# Nanobody design against EpsH

The target is EpsH from Eubacteriales.

Target sequence: MIFVTLGSQKFQFNRLLKEIDRLVEEGIITDEVFAQIGYSDYKPKNYNYKEFLDREEFTSIMNKCNKVITHGGTGAIINAIKKRKKVIAIPRLIDFREHVDNHQIQIVNQFKSMGFIYAVYNTNELEHAIDRIEKFETKEYISNTEEIIESICEFIK

Starting nanobody, numbered sequentially rather than by an antibody scheme: QVQLVESGGGSVQAGGSLRLSCAASGYSIIFSVMAWFRQAPGKGDERVAVIVPILGTTNYADSVKGRFTISQDNAKNTVYLQMNSLKPEDTALYYCASVHVTPSGRKELNWGQGTQVTVSS

All structures and binding changes described here are computed predictions, not measurements.

1. The F31W, V52L, T58K mutant should bind the target about as well as its parent, the starting design. In CDR1, W31 keeps the phenylalanine's contacts with target Q110 and F111 and adds M114. In CDR2, L52 trades target I149 for F116, while K58 loses the threonine's faint contact with I149. Binder R47 gains a salt bridge to target E150, but the changes bring no net benefit, and the parent stays.

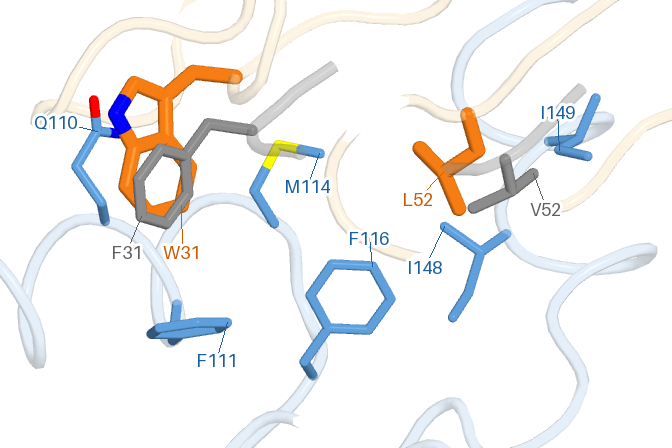
F31W and V52L near target Q110, F111, M114, F116 and I149, with old side chains gray, new ones orange and target residues blue. These views use one predicted model apiece and draw its polar contacts as dashes; the text follows the consensus of the predictions, so the two can differ.

2. V101F, applied to CDR3, yields a predicted tighter binder. Both residues make a backbone hydrogen bond to target Q110 and lie against S113 and M114 on the same helix. The pose shifts, bringing binder V52 against target Y141 and binder P103 against target Q110, while binder G105 loses its backbone hydrogen bond to target S113. The larger ring may seat the loop more favorably. This candidate becomes the parent.

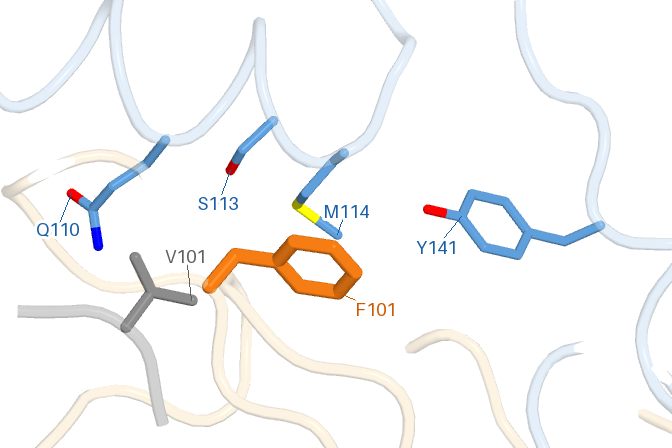
V101F beside target Q110, S113, M114 and Y141.

3. The predicted effect of F31I, I54F and G105A on binding is strongly negative. In the parent, F31 rests on target Q110 and F111, I54 in CDR2 meets target I78, F111 and F116, and G105 in CDR3 grazes target N109 and S113. The candidate cannot be placed reliably on the target, so no single edit can be blamed. All are dropped.

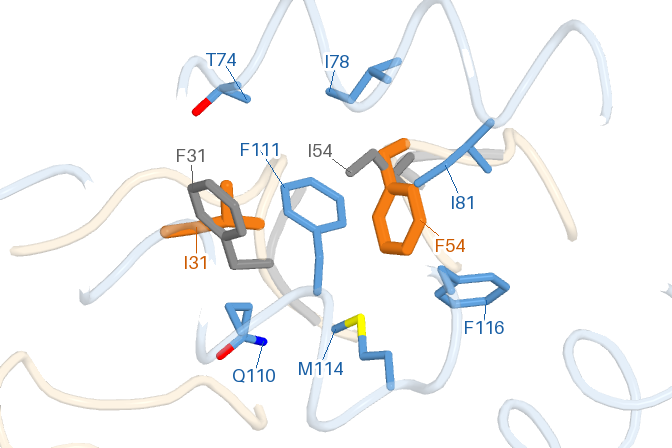
I54F and F31I with target I78, Q110, F111 and F116.

4. Edit: L55Y. Expected effect on the binder's hold on the target: much looser. This CDR2 leucine sits against target F116, and with tyrosine no dependable binding arrangement emerges. A longer, rigid side chain with a polar tip may not fit here. L55 stays.

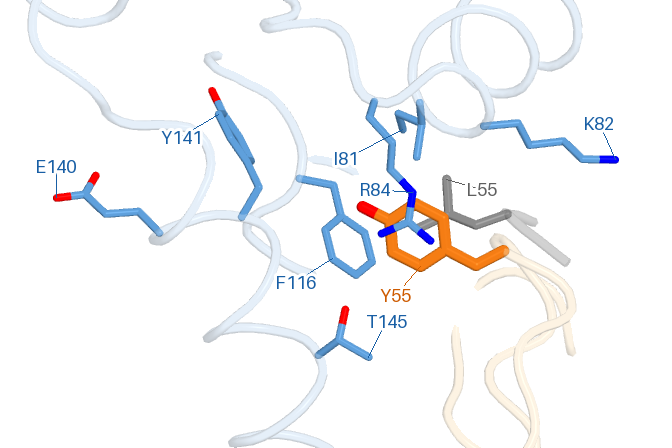
L55Y among target I81, R84, F116 and Y141.

5. The P103N mutant should bind the target less avidly than the parent. The CDR3 proline lies against target Q106 and Q110 and makes a backbone hydrogen bond to N109. In a shifted pose, asparagine keeps the Q106 contact and hydrogen bonds to Q110, but loses the bond to N109. Proline's ring probably holds the loop in a shape that suits this helix, and it is retained.

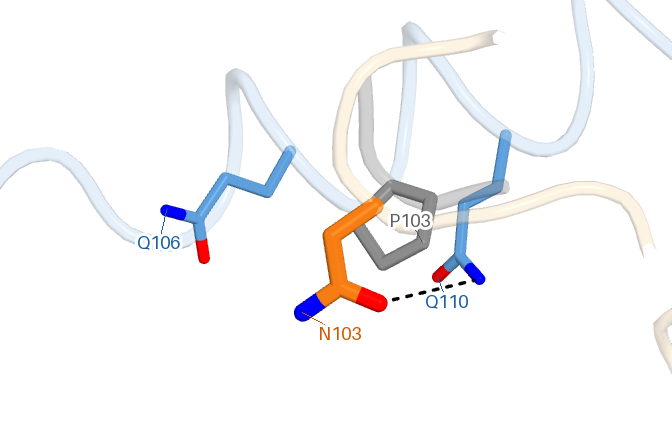
P103N next to target Q106 and Q110.

6. G105N, applied to the parent, is predicted to yield a looser binder. Glycine only brushes target N109 and S113, whereas asparagine settles against S113. The added contact does not explain the loss; perhaps this part of CDR3 needs glycine's backbone freedom. The edit is dropped.

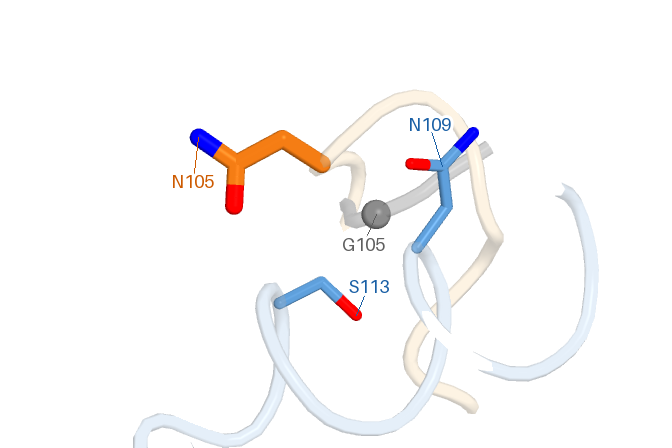
G105N with target N109 and S113.

7. The modelled effect of F101I on binding is negative. Isoleucine keeps the backbone hydrogen bond to target Q110 and the contact with M114, but leans on Q110 instead of S113. Binder G105 regains its bond to target S113, while binder V52 leaves target Y141 and binder P103 loses its bond to target N109. Both valine and isoleucine trail phenylalanine, suggesting that a ring suits this position better than a beta-branched side chain. F101 stays.

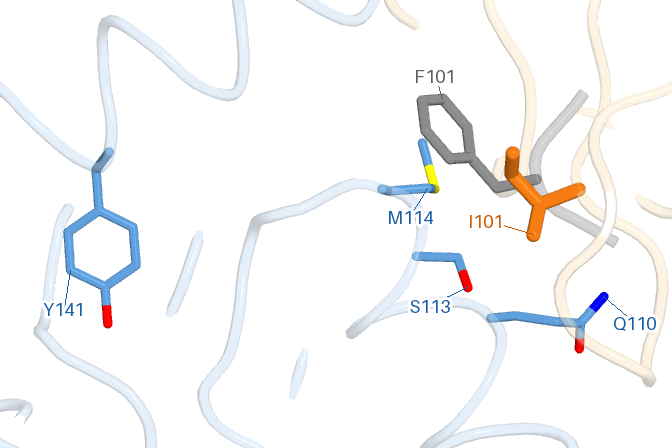
F101I beside target Q110, S113, M114 and Y141.

8. Edit: S104L. Predicted effect on the binder's hold: neither tighter nor looser. Either residue at this CDR3 position only skims target N109, so the extra hydrophobic bulk apparently finds little to cover. The parent is unchanged.

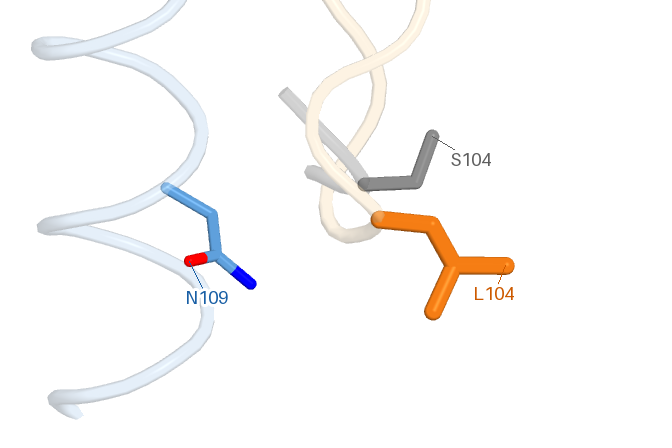
S104L near target N109.

9. The I54A mutant should bind the target more avidly than the parent. Isoleucine presses against target I78, F111 and F116, which alanine touches only lightly. The pose shifts: binder V52 moves from target Y141 to F116, binder L55 reaches target I81, and framework R47 meets target C153. Trimming the side chain seems to let its CDR2 neighbors settle onto the hydrophobic patch. This candidate becomes the parent.

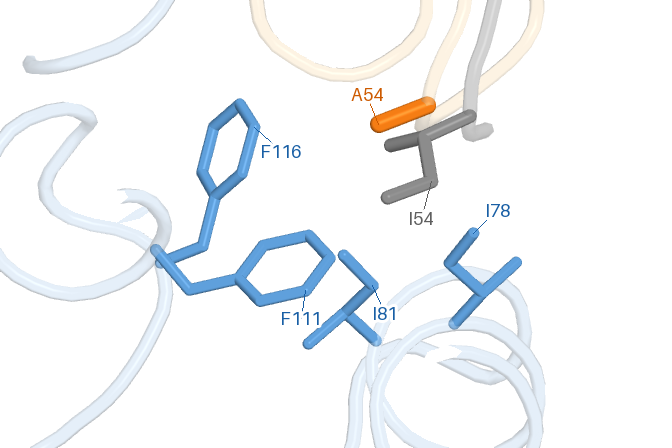
I54A with target I78, I81, F111 and F116.

10. A54I, F101V and R106E, applied together, yield a much looser binder in the prediction. The first two undo the accepted edits and restore the earlier contacts at those positions. Binder V52 and L55 lose target F116 and I81, respectively, and binder P103 loses its bond to target N109. Binder position 106 in CDR3 has no consistent contact with either charge. The reversals could account for the loss, though R106E may contribute. None is kept.

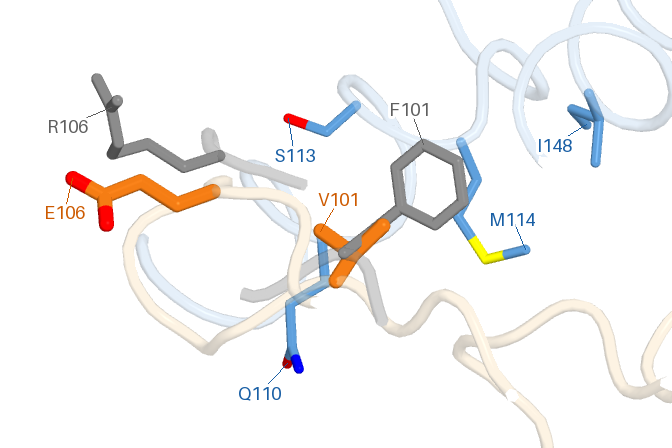
F101V and R106E with target Q110, S113, M114 and I148.

11. The computed effect of S32A, T57D and L109Y on binding is positive. In CDR2, T57 only grazes target T145, whereas D57 forms a salt bridge with target R84 and rests on I142, both in loops. In CDR3, Y109 contacts target F155 where leucine met I156, pairing aromatic side chains. CDR1 position 32 remains at the fringe of target M114. The pose shifts, bringing binder V33 and F101 onto target Y141 and binder N59 onto target I142. The charge pair and aromatic contact are plausible contributors, but neither is tested alone. All three edits enter the parent.

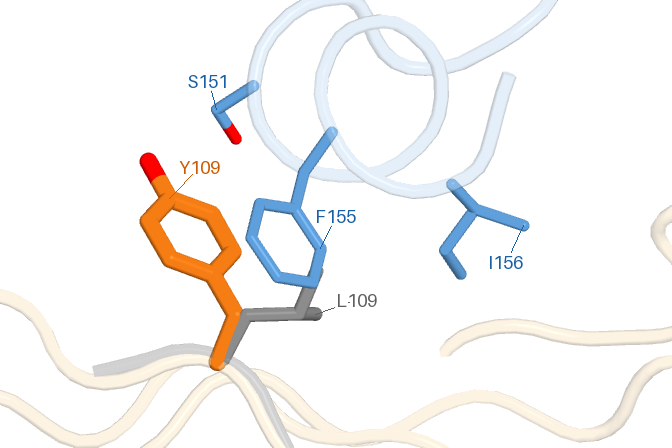
L109Y beside target S151, F155 and I156.

12. Edits: F31L, D57S and V99N. Expected effect on the binder's hold: far looser. They remove the ring on target Q110 and F111, the charge paired with target R84, and a hydrophobic CDR3 side chain on target I152. No trustworthy complex is predicted, and any of these losses could matter. The parent stands.

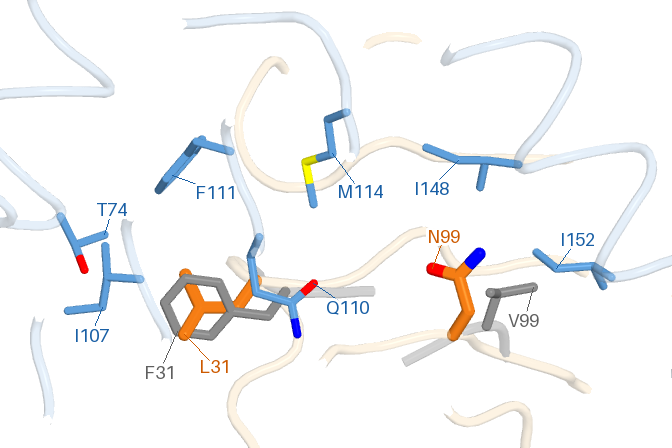
F31L and V99N with target Q110, F111, I148 and I152.

13. The F31G mutant should bind the target far less avidly than the parent. Glycine leaves no side chain to cover target Q110 and F111, and the binder's placement becomes uncertain. This lone edit suggests that F31 is an anchor, although glycine may also make CDR1 too flexible. F31 is retained.

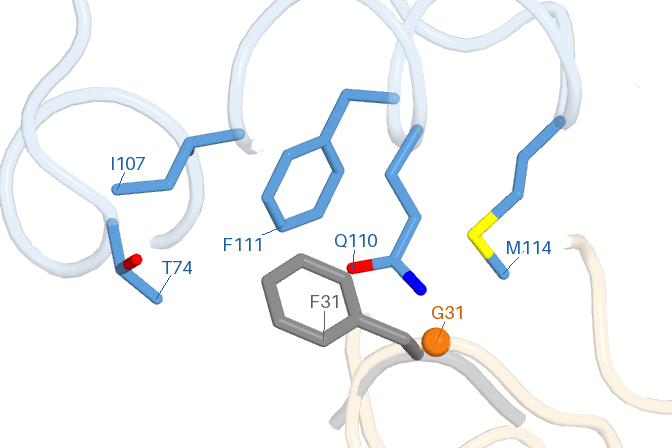
F31G among target T74, I107, Q110, F111 and M114.

14. A32I is predicted to yield a much looser binder. Both residues make only glancing contact with target M114. Elsewhere, binder F101 loses its backbone hydrogen bond to target Q110, binder V33 moves from target Y141 to I148, and binder N59 leaves target I142. The added bulk probably acts indirectly, disturbing how the binder's loops sit. A32 stays.

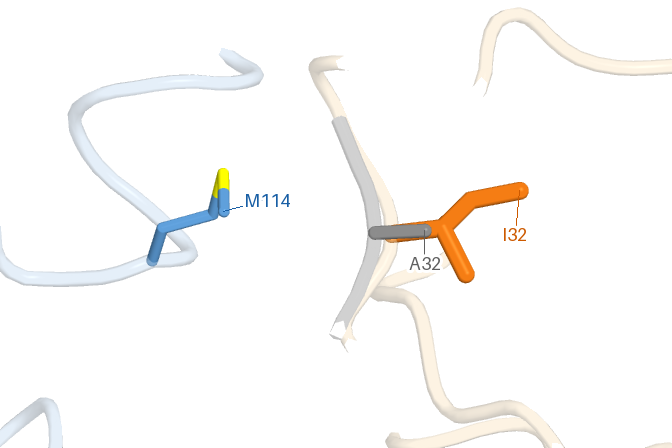
A32I near target M114.

15. The predicted effect of V99I on binding is roughly neutral. Valine contacts target I152, while isoleucine contacts I148. One hydrophobic contact appears to substitute for another, and the parent is kept.

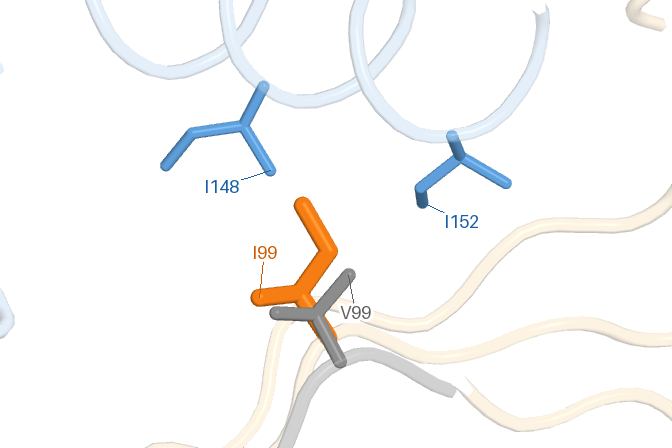
V99I with target I148 and I152.

The best design is candidate 11, which carries S32A, I54A, T57D, V101F and L109Y. It is predicted to bind far better than the starting nanobody, with a confidently modelled interface.

Final sequence: QVQLVESGGGSVQAGGSLRLSCAASGYSIIFAVMAWFRQAPGKGDERVAVIVPALGDTNYADSVKGRFTISQDNAKNTVYLQMNSLKPEDTALYYCASVHFTPSGRKEYNWGQGTQVTVSS

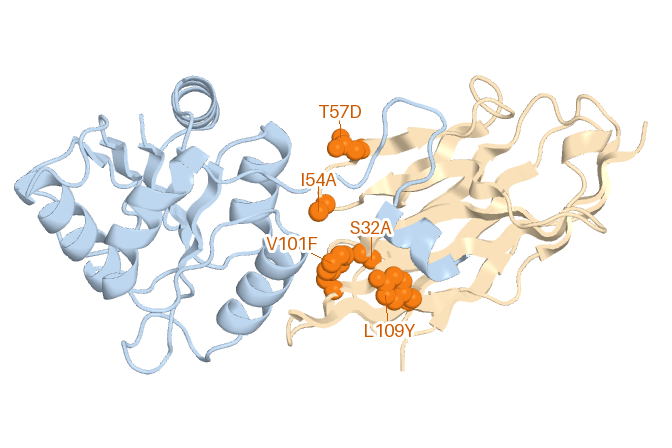
The final complex, with the target pale blue, the binder pale orange and side chains that differ from the start as orange spheres.

The predictions favor aromatic side chains at binder positions 31 and 101, against the target helix bearing Q110, F111, S113 and M114. Phenylalanine serves at both, and W31 is tolerated alongside other edits. Along the same helix, binder P103 and G105 are each preferred to asparagine.

In CDR2, they favor a small alanine at 54 and leucine at 55, with binder V52 and L55 covering the patch around target F116 and I81. Binder D57 opposite target R84, binder Y109 against target F155 and binder A32 are supported only as a set. The target helix from I152 to I156 meets hydrophobic binder residues, including framework F37 and W111 as well as V99, where isoleucine does about as well.

The predictions argue against stripping the ring from binder position 31, placing a bulky branched residue at 32, using tyrosine at 55, or choosing valine or isoleucine at 101. Extra contact at an edited residue is a poor guide on its own, since a smaller side chain can let its neighbors fit better.